A tryptophan on a loop stood out in an otherwise mostly helical, largely hydrophobic site on the target, a DUF234 domain-containing protein from Actinomycetes. The starting design, a 63-residue minibinder, laid its second helix along this site.

Target sequence: MLPQLDHHASLAWEEICRVYILHTAEGVSDVGRWWGQAPTGVDRRTEEREIDVVGINGNRTPLVFGMCKWTNNHVDFDDLNPLDRLAQHVKGSTGAEDRYLFSRNGFSERLRAYAANDERCHLVTPDDICERFA

Starting binder: MKINLEEYEKEKEKARKKYIKELKEARKKYGGKNPKKFKRAVYKFYLKYKIAVLYLLPALEEQ

In silico complex, binder last:
């Protein structure tokens, strides 16, 4: 896929995922993308980072963090771990928020096993979204 | 399964027409009688439509 089409597909997928959260996650009244400064991890500097999905309640308290991948790869801890690290920098976060990973092609077996034992970690595919309202 | 730009636009329009048809049917079934079920149906069909169009992008090849 051409880089322009990959970028377009990524943005379209993010919008689909945000609409999904807005209408399925309990207590969420608004959903958007978050930008903020987060440590680089290699020096004292910060850099602008992005979280694809942040769902908030009426008091602007974050309830949901999510990341969205529209690729041929399985989503794994290399995706979950950065999401959790970035979430710490969102104003009002507590560490108790629901985490959503959205993937075109699914998830590694080890991530599936982890999510099966963590009720606040949600793994969602396009088929899951389509079947939600069946 | 590869498609060109003309086929892409045709499939996109086909998906849009299906979505509009599904909305019209949902309105007849739930419209003023069950607003909550109508709203759920609207979001269901909207997301299905957007996902169907999104899958067309990997099938599209540069000519």
């Amino acid at each position: 896929m051409l880089p322009q089409l990959d970028h377009h597909a990524s943005l379209a997928w993010e919008e689909i995922c945000r609409v999904y959260i807005l209408h399925t996650a309990e207590g969420v009244s608004d959903v958007g993308r978050w930008w903020g400064q987060a440590p680089t991890g290699v020096d004292r500097r910060t850099e602008e980072r992005e979280i694809d999905v942040v769902g908030i309640n009426g008091n602007r308290t974050p309830l949901v963090f999510g990341m969205c991948k529209w690729t041929n790869n399985h989503v794994d801890f290399d995706d979950l771990n950065p999401l959790d690290r970035l979430a710490q920098h969102v104003k009002g976060s507590t560490g108790a928020e629901d985490r959503y990973l959205f993937s075109r092609n699914g998830f590694s077996e080890r991530l599936r096993a982890y999510a099966a034992n963590d009720e606040r970690c949600h793994l969602v595919t396009p088929d899951d979204i389509c079947e939600r309202f069946a | 399964m590869k498609i060109n730009l003309e086929e892409y636009e045709k499939e996109k329009e086909k998906a849009r027409k299906k979505y509009i048809k599904e909305l019209k049917e949902a309105r007849k079934k739930y419209g003023g009688k069950n607003p909550k079920k109508f709203k759920r149906a609207v979001y269901k069909f909207y997301l299905k439509y957007k996902i169907a169009v999104l899958y067309l992008l990997p099938a599209l090849e540069e000519q």

That helix, which carried every mutation below, ran from target Phe133 and His23, past Ile16 and the loop tryptophan, Trp70, to Leu2. All structures and outcomes were computed rather than measured, and real binding may differ.

## Variant 1

L47A, L57N, L60V and E62R were made together. Binder Leu47 had rested against target Ile16, Val19, Tyr20 and Ile129, Leu57 against Ala9 and Glu62 against Leu2, while Leu60 grazed Leu5. The variant was predicted to bind worse than the start. Asn57 and Arg62 gained polar contacts with target Asp6, and Val60 met Leu2 and Leu5, but Ala47 hardly reached the target. Emptying that hydrophobic patch probably outweighed the gains.

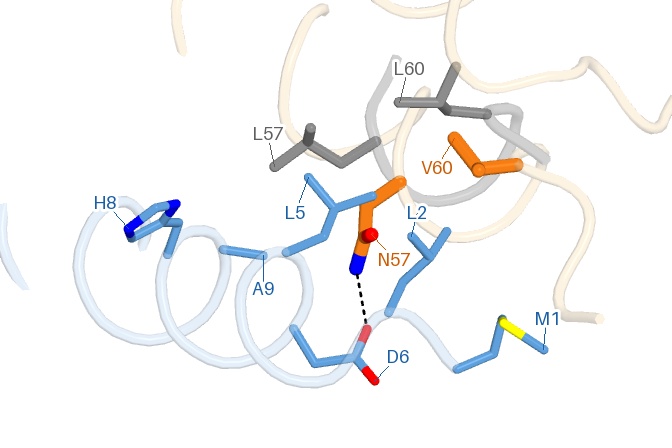
L57N and L60V near target Leu2, Leu5, Asp6 and Ala9, with old side chains gray, new ones orange and target residues blue. Here and below, any dashes link polar atoms that lie close in one sampled model; the description keeps to bonds found in a majority of the models.

## Variant 2

Next came K39V, L54Q, L60K and E62D. Binder Leu54 had nestled among target Ala9, Trp13 and Trp70, Lys39 had no lasting contact, and Leu60 and Glu62 lay by target Leu5 and Leu2. Computed binding fell steeply, and the binder could not be placed reliably. A polar glutamine in a hydrophobic hollow was a plausible cause, though it was not tested alone.

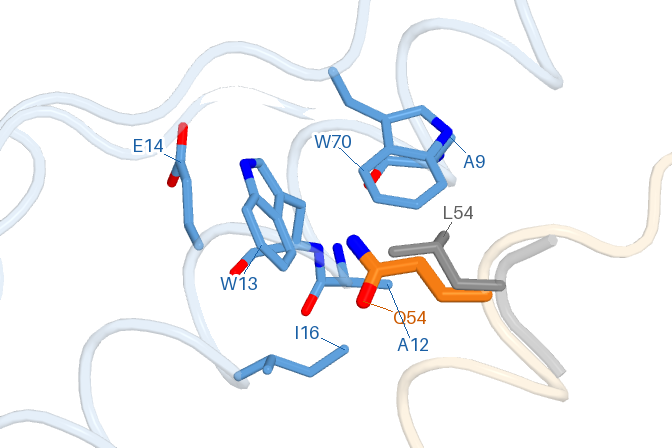
L54Q laid onto the earlier design's pose, among target Ala9, Trp13, Ile16 and Trp70.

## Variant 3

E62R alone reversed the charge of the binder residue touching target Leu2. Predicted binding was essentially unchanged. Arg62 only brushed Leu2, without the Asp6 salt bridge seen in variant 1, suggesting that this end position contributed little.

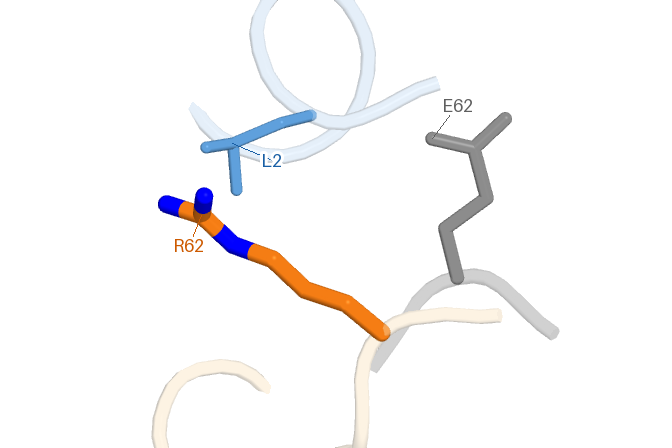
E62R beside target Leu2.

## Variant 4

Y43F removed the binder hydroxyl that hydrogen-bonded to target His23, and L54A shortened the side chain facing target Ala9, Trp13 and Trp70. The pair was predicted to weaken binding greatly. No dependable bound arrangement emerged, so contacts could not show which loss mattered.

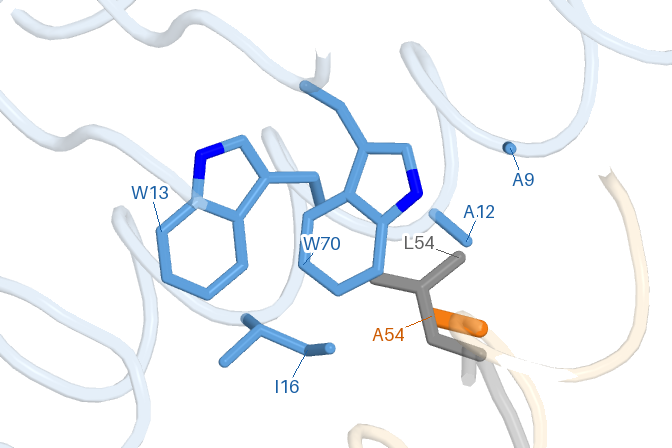
L54A with target Ala9, Trp13, Ile16 and Trp70.

## Variant 5

Y43F was paired with E62I, changing the binder's contacts with target His23 and Leu2. This variant came out level with the start in the prediction. Phe43 lay against target Val19 and His23, and Ile62 skimmed Leu2 and Leu5. The hydrogen bond seemed dispensable, pointing to L54A as the likelier problem in variant 4.

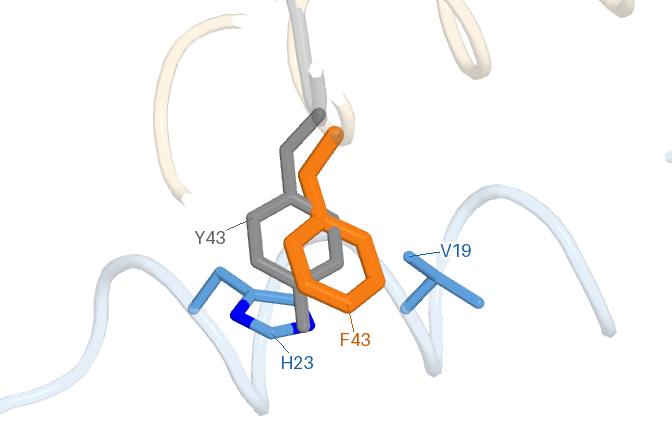
Y43F beside target Val19 and His23.

## Variant 6

L47F enlarged the binder residue set among target Ile16, Val19, Tyr20 and Ile129. Computed binding went up sharply, and this became the working design. Phe47 kept those partners and added target Phe133. Binder Tyr43 also reached Phe133 and Tyr46 met Val19, although Lys48 left target Cys130. The ring probably filled a broad hydrophobic patch that leucine had only partly covered.

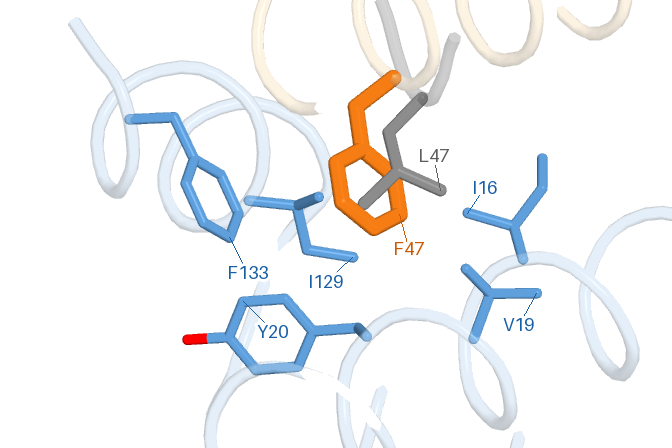
L47F among target Ile16, Val19, Tyr20, Ile129 and Phe133.

## Variant 7

K50L replaced a binder lysine that leaned on target Ile16. The variant was predicted to bind far worse than the working design. Leu50 still touched Ile16, while binder Tyr46 lost target Val19 and Lys48 regained Cys130. These shifts hardly explained so large a drop, though losing a positive charge near target Glu15 may have mattered.

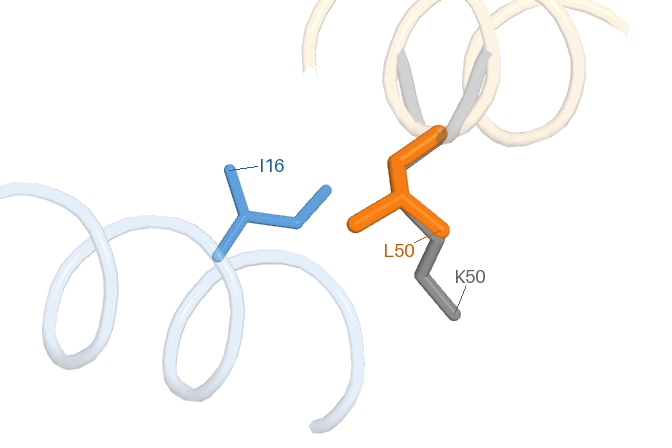
K50L beside target Ile16.

## Variant 8

Y43L and K44Y changed two binder neighbours that both touched target Phe133, with Tyr43 also hydrogen-bonding to His23. Predicted binding improved, and both mutations were carried forward. Leu43 stayed against His23 and Phe133, while Tyr44 spread across target Cys130, Phe133 and Ala134. That wider coverage offered a possible reason, but neither mutation was isolated.

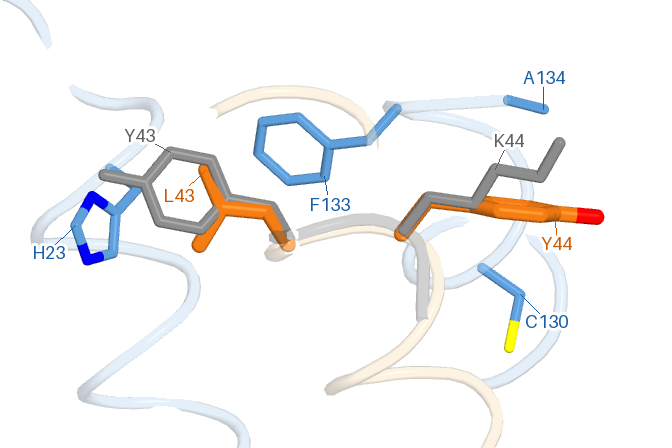
K44Y and Y43L with target His23, Cys130, Phe133 and Ala134.

## Variant 9

This variant combined L43Y, Y44L, L57K and P58E. Binder Leu43 and Tyr44 had shared target Phe133, Leu57 had touched Ala9, and Pro58 had grazed Trp70 and Arg104. Computed binding held about steady, and the working design stayed. Tyr43 regained its hydrogen bond, and Leu44 kept the tyrosine's partners. Glu58 hydrogen-bonded to target Trp70 and formed a salt bridge with Arg104, but Lys57 lost Ala9 and binder Glu61 approached the like-charged target Asp6. Gains and losses may have cancelled.

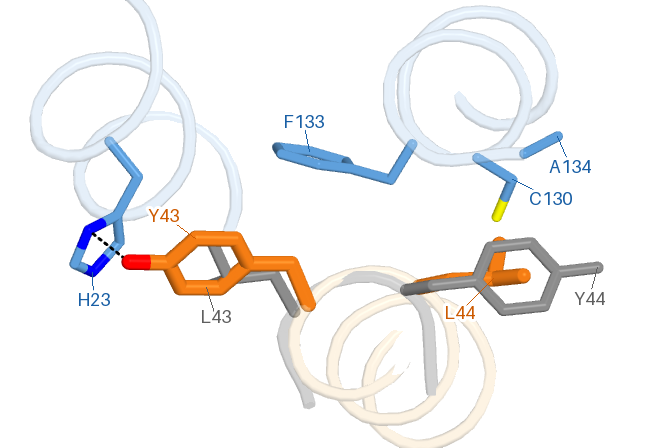
Y44L and L43Y with target His23, Cys130, Phe133 and Ala134.

## Variant 10

Y55D and E61K altered a binder tyrosine lying on target Trp70, Arg104 and Pro126 and a glutamate with no regular partner. Predicted binding was about the same, and neither was kept. Asp55 retained only Trp70, while Lys61 reached target Leu2 and Leu5 and paired with Asp6, perhaps offsetting the lost ring.

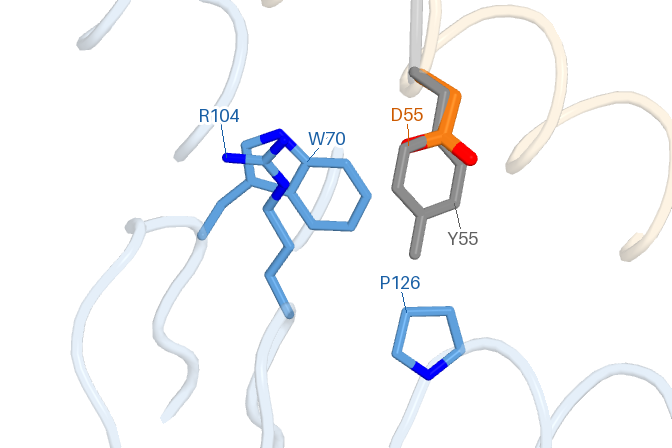
Y55D with target Trp70, Arg104 and Pro126.

## Variant 11

K50R, I51F, P58E and E61K came together. Binder Lys50 had touched target Ile16, and Ile51 had touched Ile16, Pro126, Ile129 and Cys130, whereas Pro58 and Glu61 made little or no contact. The variant came out ahead in the prediction and became the working design.

Phe51 added target Trp13 and Trp70, and binder Arg50, Glu58 and Lys61 formed salt bridges with target Glu15, Arg104 and Asp6, respectively. Fuller packing and matched charges probably acted together. No single mutation could take the credit, and P58E and E61K had each appeared before without a net gain.

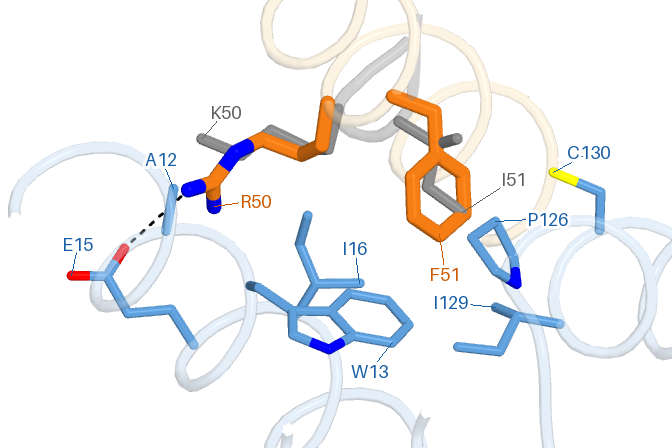
I51F and K50R with target Trp13, Glu15, Ile16, Pro126 and Cys130.

## Variant 12

The mutations were K48N, R50K, Y55H and E58K. Binder Lys48 had touched target Cys130, Arg50 had paired with Glu15, and Tyr55 and Glu58 had both engaged Trp70 and Arg104. Predicted binding was reduced. Lys50 preserved the salt bridge, but Asn48 scarcely reached Cys130, His55 lost regular contact, and Lys58 sat near the positive Arg104. Repulsion and lost packing both plausibly contributed.

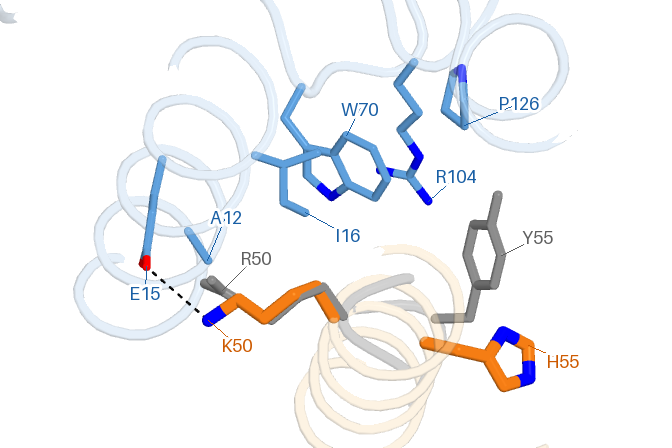
R50K and Y55H with target Glu15, Ile16, Trp70 and Arg104.

## Variant 13

R40W and L54W introduced two tryptophans. Binder Arg40 had hydrogen-bonded to the backbone of target Arg132, Phe133 and Ala134, and Leu54 had sat among target Ala9, Ala12, Trp13, Ile16 and Trp70. The variant fell far behind in the prediction, with no trustworthy placement. Crowding at position 54, the loss of arginine's hydrogen bonds, or both could have been responsible.

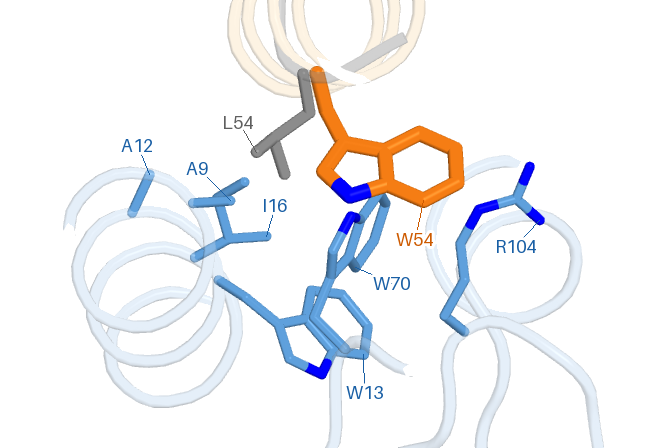
L54W laid onto the earlier design's pose, among target Ala9, Ala12, Trp13, Ile16 and Trp70.

## Variant 14

F51W and E58W replaced the binder ring spanning target Trp13, Trp70 and Ile129 and the glutamate paired with target Arg104. Computed binding went down markedly. Trp51 lost Trp70 and Ile129, while Trp58 touched target Ala9, Trp70 and Arg104 without the former polar bonds. Tryptophan may have been too bulky at 51, but its effect could not be separated from the lost salt bridge.

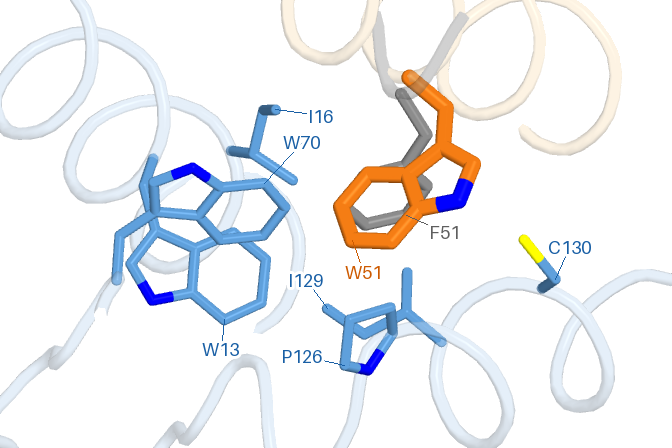
F51W among target Trp13, Ile16, Trp70, Pro126 and Ile129.

## Variant 15

L57I changed the branching of the binder residue resting on target His8 and Ala9. The variant was predicted to bind about equally well and was not adopted. Ile57 kept both contacts, so either shape apparently suited this spot.

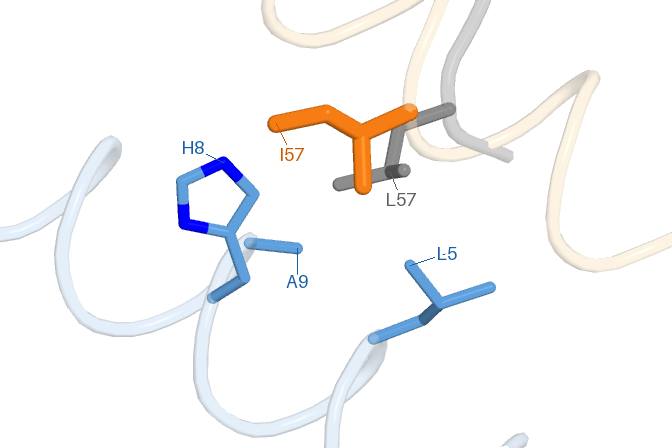
L57I beside target Leu5, His8 and Ala9.

## Variant 16

L43I, Y44F, F51L and K61R followed. Binder Leu43 and Tyr44 had bordered target Phe133, Phe51 had reached from Trp13 to Cys130, and Lys61 had paired with Asp6. Predicted binding barely moved, and the working design stayed. Ile43 kept its partners, but Phe44 lost target Cys130, Leu51 lost Trp70, Ile129 and Cys130, and Arg61 made no salt bridge. The contacts did not explain this tolerance, which suggested that neither Phe51 nor Lys61 was essential.

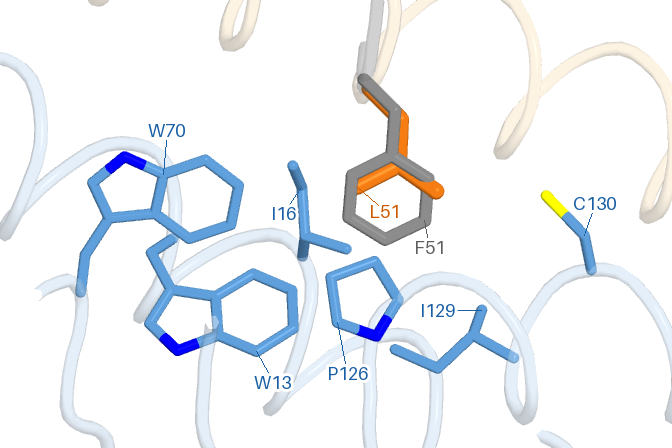
F51L among target Trp13, Ile16, Trp70, Pro126 and Cys130.

## Variant 17

K39E, L43I, K48E and L54F were combined. Binder Lys39 had grazed target His23, Leu43 had touched His23 and Phe133, Lys48 had met Cys130, and Leu54 had filled the hollow beside Trp13 and Trp70. The set was predicted to weaken binding severely. Phe54 and Ile43 kept the same partners, while both glutamates made little or no contact. The contacts left the cause unclear, though a strained fit at 54 or the two charge reversals were possibilities.

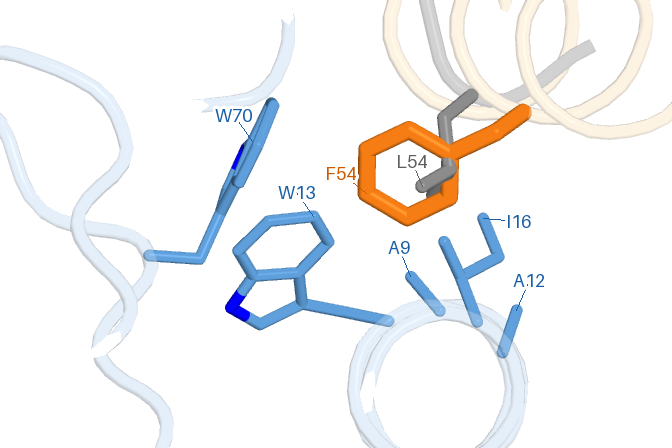
L54F among target Ala9, Ala12, Trp13, Ile16 and Trp70.

## What the predictions favored

The best design was variant 11, predicted to bind far better than the start. It carried Y43L, K44Y, L47F, K50R, I51F, P58E and E61K, and its interface was modelled with confidence.

Final binder: MKINLEEYEKEKEKARKKYIKELKEARKKYGGKNPKKFKRAVLYFYFKYRFAVLYLLEALKEQ

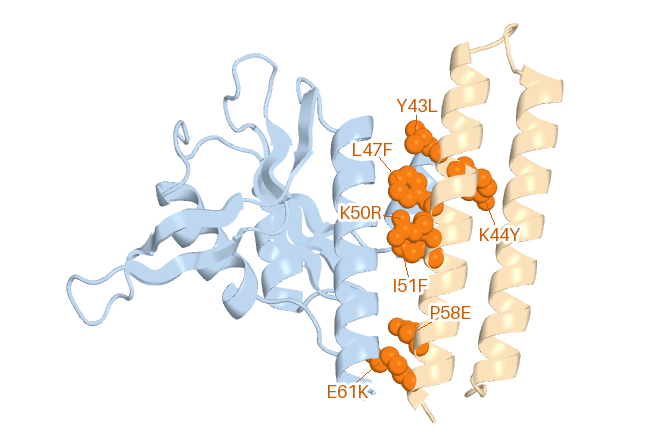
The whole final complex, with the target pale blue, the binder pale orange and side chains that differ from the start as orange spheres.

The predictions favored a helix with a hydrophobic stripe at binder positions 47, 51 and 54. Phenylalanine at 47, reaching from target Ile16 to Phe133, gave the clearest gain. Position 51 accepted phenylalanine or a branched aliphatic residue. Leucine appeared best at 54, since every variant with a smaller, larger or polar replacement fared far worse, although each carried other mutations. Hydrophobic side chains at 43 and 44 covered target Phe133, with latitude in shape, while position 62 mattered little.

Around that stripe, the predictions favored complementary polar groups: a positive residue at binder position 50 near target Glu15 and, less certainly, Glu58 facing target Arg104, Lys61 facing Asp6, and Arg40 at the target's terminal backbone. They argued most directly against leucine at 50 and, from combined mutations, against alanine at 47, tryptophan at 51, lysine or tryptophan at 58, and replacing Leu54.